# Minibinder mutations at the basic face of an ArsR-type domain

A surface crowded with arginine and lysine poses a chemical problem: its long, flexible, charged side chains are well solvated, and a binder must compensate for any water it displaces. Here such residues lay alongside a proline and a few hydroxyl groups on an HTH arsR-type domain-containing protein from unclassified Chloroflexota.

Target sequence: MDSFEALADPTRRAIVERLWTGDELTAGALAHAFPTISRPAVSKHLRVLRAAGVVRVRSHGRRRLYALDARGVAEIDAWLERYRAGWQGRFTLLRGVA

Starting minibinder, 93 residues: SERRQRARRAFERGLLALVPPDAPPELRRLRDELMRLVDEAERRGVPIEDLEPAEAIYDAVDDGGEPDYSREEIREVFEEAIAEVREILRRAR

Predicted starting complex, target first:
């Protein structure tokens, strides 16, 4: 699963936003922010995000800490940059020469 | 390898957190079946850390203490993990 597909789900986007501050959090701490979904469901979302490279996990003692992996969104960023560059060129042509 | 040993120990901690020795017999049987399948998968060289449904088991150990999983959630986690490992073993034959 690529990063586009991983981020299509609004819950997974919200999890990413929670990690955006640079905090490293356990699945339990993340689940506190999402009381309408179960602890194991949060872990399943984290697995999808990790498999797509959007988050990473590391061990600290006996705990697993999740963090945003900025490399995982680079595919989307590169796609958007190419689109913006092309669109800006067409937009300039549509408005005419200054 | 040391990474595989760490993953195995983390998995076992999660199992103990979700299914302690005094857990209901149904859950203990599911734990034992999952352990049997994981042992077989490791003998065949399948990386335990790559099992998607096991993420909830790995995450059962957290900084807040005992996991707050319901009995039904624990059953579901184990049933899904068992099904995945069985499928992996079937494909690897």
């Amino acid at each position: 699963m690529d990063s586009f597909e991983a981020l299509a789900d609004p819950t997974r986007r919200a999890i990413v936003e929670r990690l955006w501050t640079g905090d490293e959090l356990t699945a339990g701490a993340l689940a506190h922010a999402f009381p309408t979904i179960s602890r194991p469901a949060v872990s399943k979302h984290l697995r999808v995000l990790r498999a797509a490279g959007v988050v990473r996990v590391r061990s600290h003692g006996r705990r697993r800490l999740y963090a945003l992996d900025a490399r995982g969104v680079a595919e989307i960023d590169a796609w958007l940059e190419r689109y913006r560059a092309g669109w800006q060129g067409r937009f300039t042509l549509l408005r005419g020469v200054a | 390898s040391e990474r595989r040993q760490r993953a195995r120990r983390a998995f076992e901690r999660g199992l103990l957190a979700l299914v302690p020795p005094d857990a209901p017999p149904e859950l203990r049987r599911l734990r034992d079946e999952l352990m049997r399948l994981v042992d077989e998968a490791e003998r065949r060289g399948v990386p335990i850390e790559d099992l998607e449904p096991a993420e909830a088991i790995y995450d059962a150990v957290d900084d807040g203490g005992e996991p707050d999983y319901s009995r039904e959630e624990i059953r579901e986690v184990f049933e899904e993990a068992i099904a995945e490992v069985r499928e992996i073993l079937r494909r690897a034959r």

All structures and binding outcomes here were predicted computationally, and none was measured experimentally.

In the starting model, binder helix 3 lay against target S43, R47, R50, R64 and Y66, while the following loop and helix 4 met target R39, P40 and K44. Each design was made from the best one so far, the incumbent, and compared with it.

## 1. E52Y/D62S/D68P

E52Y/D62S/D68P was computed to be strongly favorable and became the incumbent. All three mutations lay in binder loops. Position 52 gave up its packing against target R47, position 62 traded target T26 and a salt bridge with R39 for packing against R63 and R64, and position 68 still only grazed R39.

The binder also shifted. Its P67 backbone and E73 side chain engaged target R39, and its R13 no longer sat near the like-charged target R62, although binder E55 lost a hydrogen bond to target Y66. The new placement may explain the gain, but no single mutation could be credited.

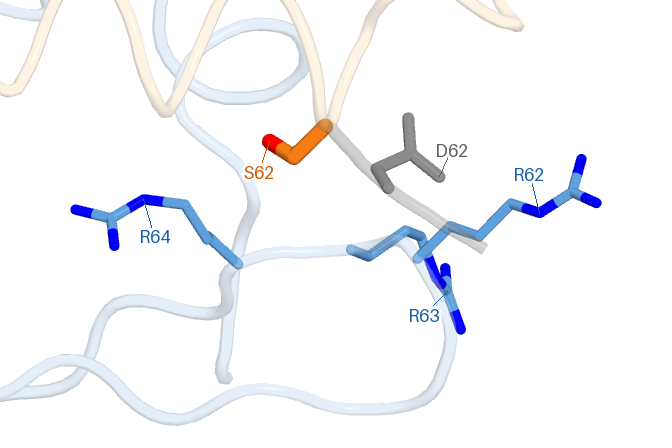
D62S near target R62, R63 and R64 (blue), with the old side chain gray, the new one orange and the old binder laid onto the new pose. Each close-up shows one of several predicted models, with close polar atoms joined by dashes; some don't hold up in repeat predictions, and the text doesn't count them.

## 2. E55Y

E55Y, in helix 3, was computed to be unfavorable and was dropped. The glutamate had formed salt bridges with target R50 and R64. Tyrosine still lay against R47 and R50 and hydrogen-bonded to R50, but lost both bridges and the contact with S43. A neutral ring was probably a poor substitute for a carboxylate among these arginines.

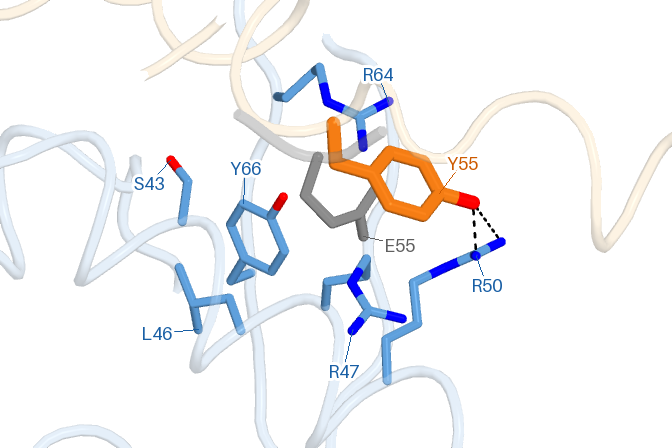
E55Y among target S43, R47, R50 and R64.

## 3. E66M/Y69F/E76I

The combination E66M/Y69F/E76I was computed to be strongly unfavorable. In the incumbent, loop residue E66 had brushed target R39, Y69 had rested on target R39 and P40, and E76 in helix 4 had hydrogen-bonded to target S38. The variant could not be placed reliably. Removing two acids near a basic surface may have contributed.

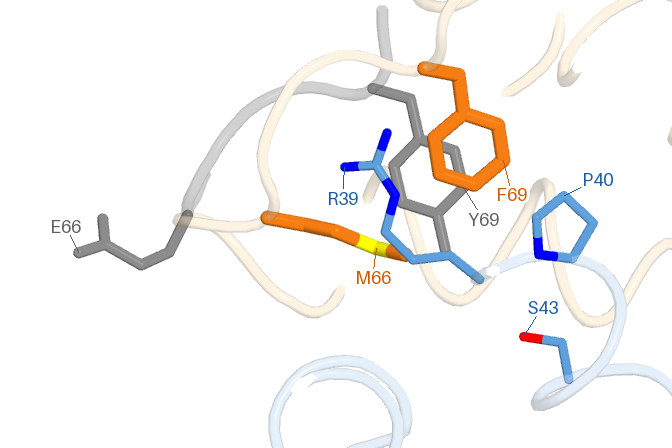
Y69F and E66M beside target R39, P40 and S43.

## 4. D59Y/D63E/E66Y

D59Y/D63E/E66Y was computed to be highly unfavorable, and its binding mode was uncertain. Binder D59 in helix 3 had hydrogen-bonded to target S43 and Y66 and paired with target R64, whereas binder D63 and E66 had made little contact. A bulky ring disrupting the D59 network was a plausible cause, though this design did not isolate it.

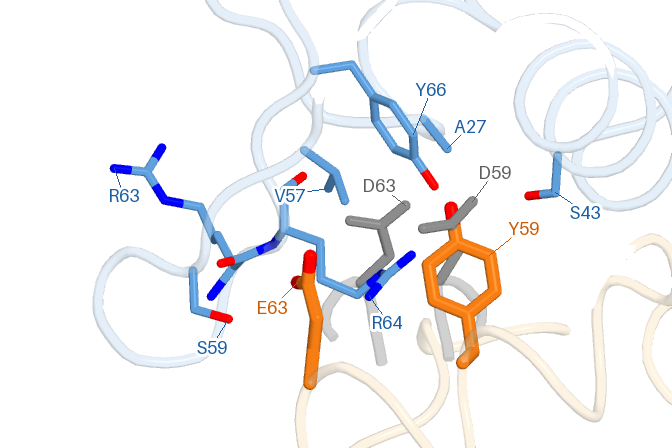
D59Y and D63E laid onto the earlier pose, near target A27, S43, R63, R64 and Y66.

## 5. Y58N/D63N/E73D

Together, Y58N/D63N/E73D were computed to be very unfavorable. They removed the helix 3 ring that had leaned on target R64, neutralized a loop acid, and shortened the helix 4 glutamate that had reached target R39 and P40. With no dependable model of the complex, the effects could not be separated.

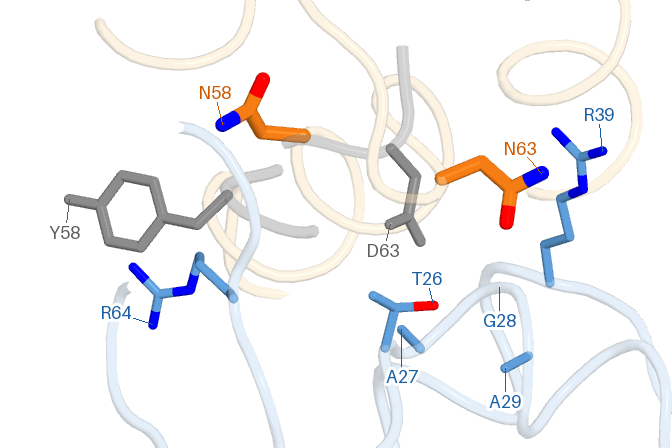
D63N and Y58N with target T26, A27, R39 and R64.

## 6. P67Y

The loop mutation P67Y was computed to be unfavorable. Tyrosine kept the backbone hydrogen bond to target R39 and added packing against G28, A29 and H32. The binder moved, however, and despite other new contacts its Y69 left target P40 and its E76 lost the hydrogen bond to target S38. Those losses, or the loss of proline's rigidity, may have outweighed the additions.

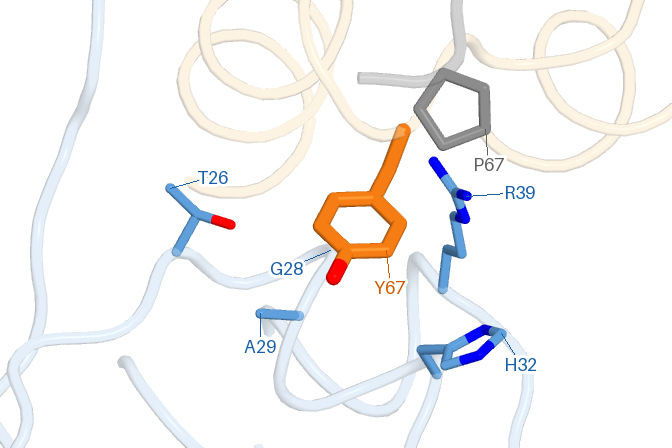
P67Y near target G28, A29, H32 and R39, with the old binder laid onto the new pose.

## 7. D59N/Y69W/E76D

D59N/Y69W/E76D was computed to be unfavorable by a wide margin. Binder N59 kept hydrogen bonds to target S43 and Y66, but the salt bridge with R64 became a hydrogen bond. Binder W69 covered target R39 and P40 as tyrosine had, while the shorter D76 lost hold of target S38 and P40. Weaker polar pairing at either acid position could have been responsible.

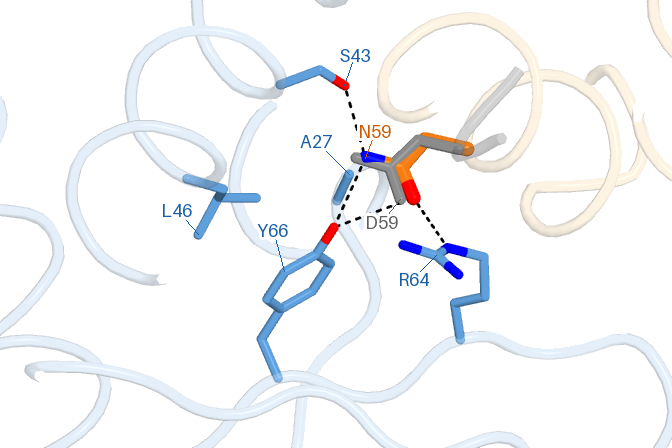
D59N facing target A27, S43, R64 and Y66.

## 8. E55K/Y69W/E76A

E55K/Y69W/E76A was computed to be strongly unfavorable and yielded no trustworthy pose. Lysine put a positive charge where glutamate had bridged target R50 and R64, and alanine removed the group that had bonded to target S38. Repulsion at binder position 55 was a likely contributor.

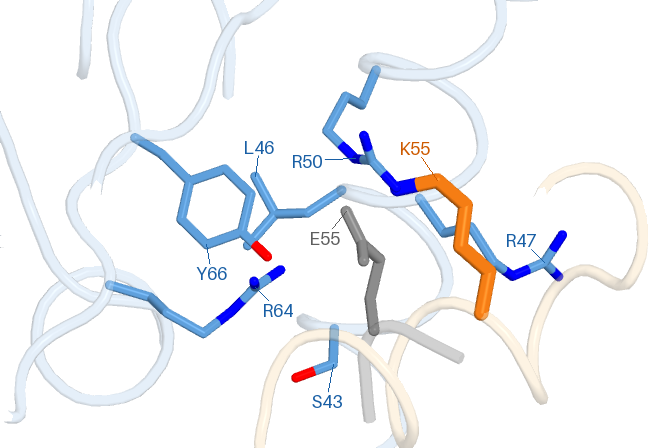
E55K laid onto the earlier pose, among target R47, R50 and R64.

## 9. E55Y/D63R/E76R

The design carrying E55Y/D63R/E76R was computed to be highly unfavorable. Its position on the target was unresolved. It lacked the acids that had engaged target R50, R64 and S38, and it brought two more arginines toward an already positive face, which probably compounded the cost of E55Y alone.

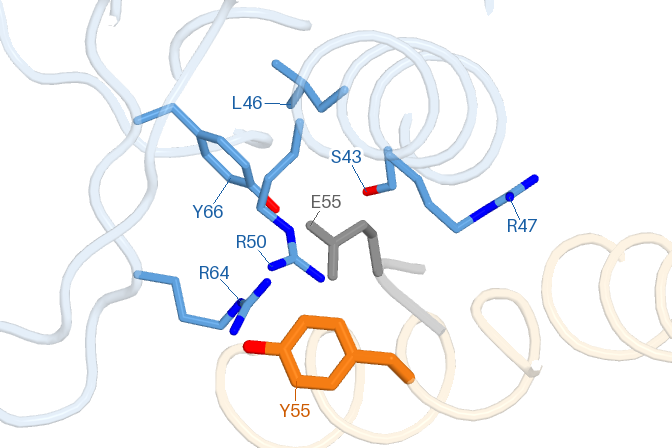
E55Y laid onto the earlier pose, beside target S43, R47, R50 and R64.

## 10. V77E

On its own, V77E was computed to be very unfavorable. This helix 4 valine had sat against target P40, and with glutamate the complex could no longer be modelled with confidence. A proline ring offers a carboxylate no partner, so the spot seemed to need a nonpolar side chain despite the positive charge around it.

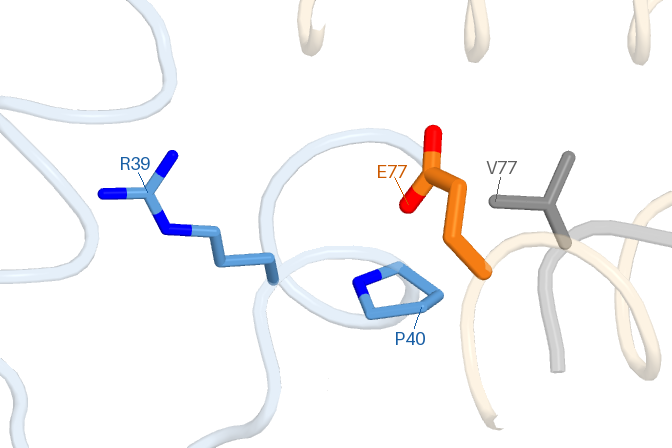
V77E next to target R39 and P40.

## 11. E55D

E55D was computed to be favorable and was carried forward in the new incumbent. Aspartate kept the salt bridges with target R50 and R64 and the contact with R47, while shedding the packing against S43 and R50. Binder Y52 also settled against target R47. The shorter acid may have delivered the same charge with less flexibility to lose.

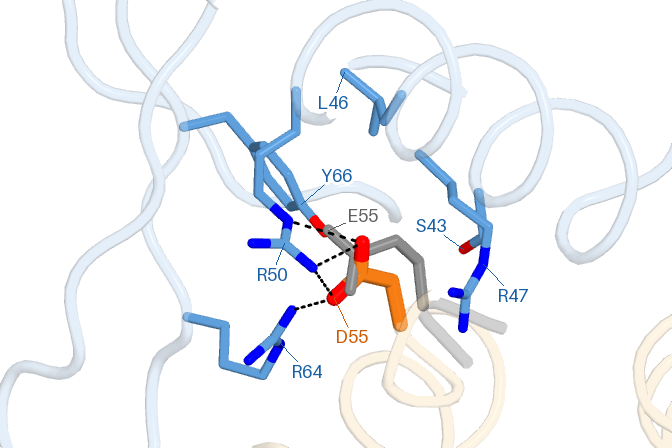
E55D among target S43, R47, R50 and R64.

## 12. D63R

The charge reversal D63R was computed to be strongly unfavorable. In the new incumbent, this loop aspartate had lain against target R62, with a hydrogen bond between their backbones. The variant had no reliable placement, plausibly because target R62 and R63 repelled the added arginine.

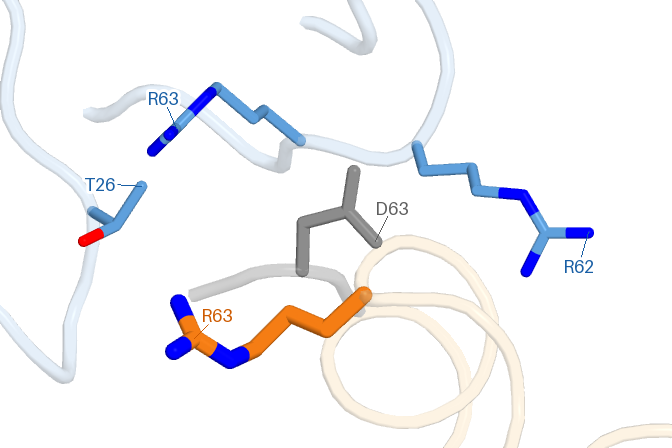
D63R laid onto the earlier pose, near target T26, R62 and R63.

## 13. D59Q

D59Q was computed to be unfavorable by a large margin, leaving the pose in doubt. Aspartate had touched target A27, hydrogen-bonded to S43 and Y66, and paired with R64. Glutamine is both longer and neutral, and either difference could have upset that network.

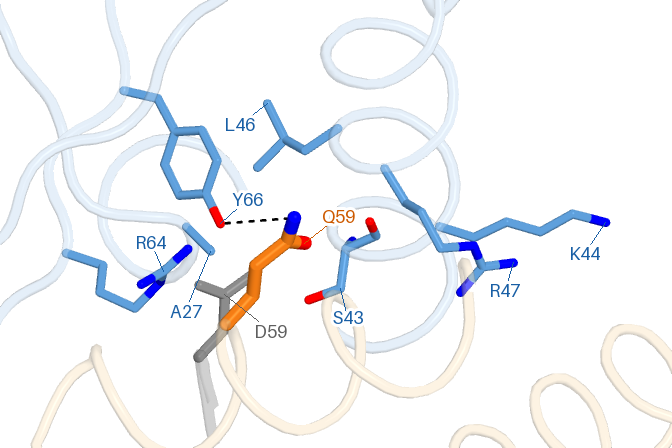
D59Q facing target A27, S43, R64 and Y66.

## 14. E80I

E80I, in helix 4, was computed to be favorable, and this design took over as incumbent. Glutamate had formed a salt bridge with target K44. Isoleucine gave that up but still lay against the lysine and also reached P40, while binder Y52 lost its contact with target R47. Extending the nonpolar cover over the proline was apparently worth more than the ion pair.

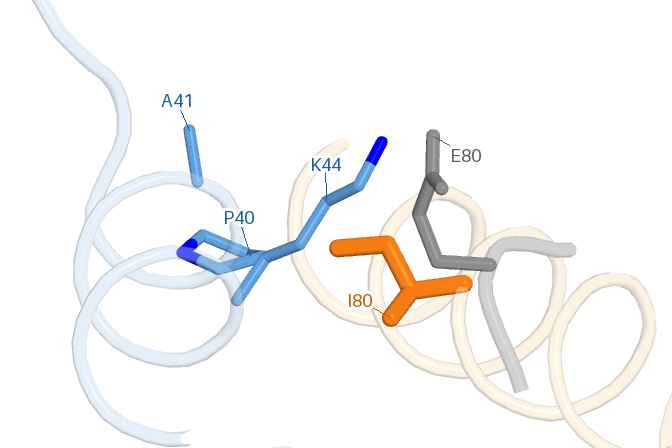
E80I beside target P40, A41 and K44.

## 15. D63N

D63N was computed to be roughly neutral, so the incumbent stayed. Aspartate had made backbone hydrogen bonds with target R62 and R63, whereas asparagine only skimmed G28, R39 and R62. New backbone pairings, of binder S62 with target R64 and binder G64 with target R62, may have compensated. A negative charge seemed dispensable here.

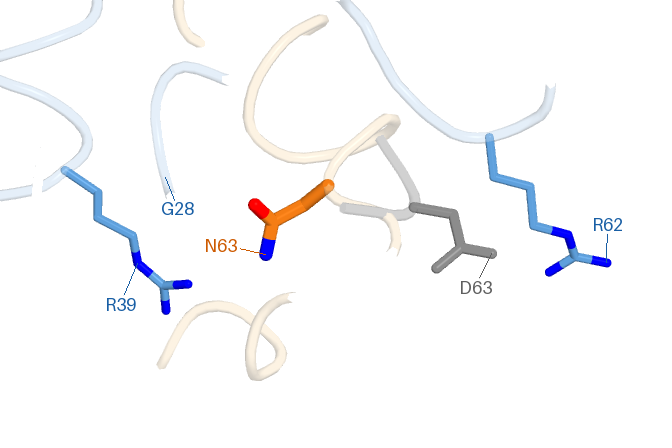
D63N near target G28, R39 and R62.

## 16. D59E

The conservative mutation D59E was computed to be unfavorable. Glutamate retained the salt bridge with target R64 and the hydrogen bond to Y66 but lost the one to S43, and binder S62 came away from target R64. Since the charge was unchanged, side-chain length appeared to matter too.

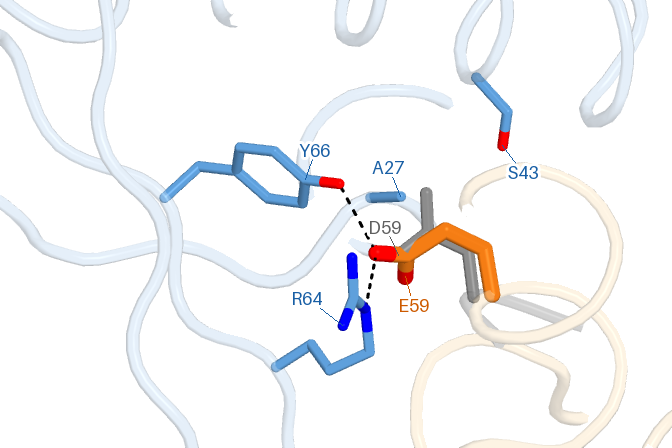
D59E with target A27, S43, R64 and Y66.

## 17. P68L

P68L was computed to be highly unfavorable. The backbone of this loop proline had hydrogen-bonded to target R39, but leucine made no lasting contact. Binder D63 also lost its backbone pairing with target R62, and binder D55 its packing against target R47. Proline restricts backbone rotation and probably held the loop in a suitable shape.

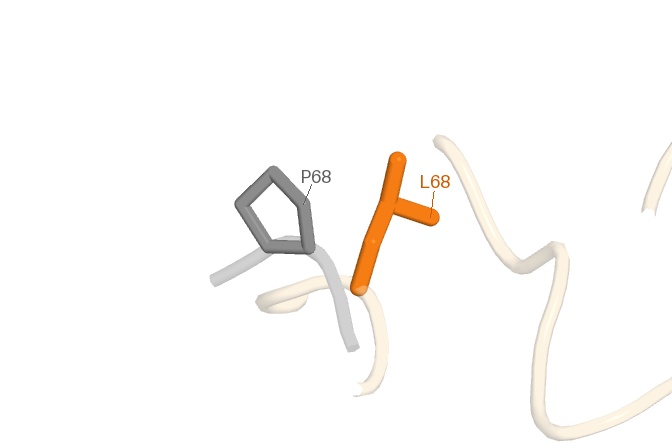
P68L, with no target residue close enough to be drawn.

## 18. Y69A

The truncation Y69A was computed to be strongly unfavorable. The loop tyrosine had covered target R39 and P40, and alanine held on to neither. Backbone hydrogen bonds from binder P68 and D63 to target R39 and R62 also disappeared, as did a salt bridge between binder D55 and target R47. The ring may therefore have steadied the wider interface.

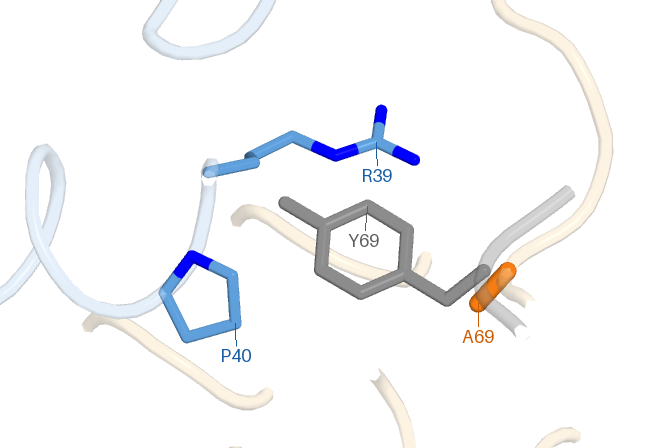
Y69A beside target R39 and P40.

## The resulting binder and the target's preferences

Design 14 was the best overall, carrying E52Y/E55D/D62S/D68P/E80I. It was computed to be far more favorable than the start, and its interface was predicted with confidence.

Final sequence: SERRQRARRAFERGLLALVPPDAPPELRRLRDELMRLVDEAERRGVPIEDLYPADAIYDAVSDGGEPPYSREEIREVFEIAIAEVREILRRAR

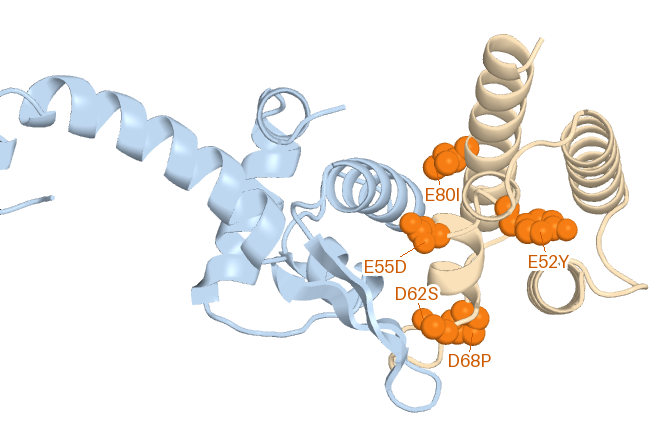
The whole final complex, with the target pale blue, the binder pale orange and side chains that differ from the start as orange spheres.

The predictions favored short acids on binder helix 3: D55 among target R47, R50 and R64, and D59 linking target S43, R64 and Y66. Aspartate outperformed glutamate at both positions. Around target P40 they favored an aromatic ring at binder position 69 and nonpolar side chains at 77 and 80. In the loop they favored prolines at 67 and 68, whose backbones bonded to target R39, while position 63 accepted aspartate or asparagine.

Binder Y58 and S62 lay against target R64, and binder E73, E76 and E84 met target R39, S38 and R47 respectively. None of these was mutated alone, so their individual worth remained uncertain.

The predictions disfavored adding positive charge opposite the arginines, replacing the helix 3 acids with neutral residues, substituting the loop prolines, removing the ring at binder position 69 and placing an acid at 77. Overall, they favored negative charge where it had a specific partner, with nonpolar packing over the target's proline.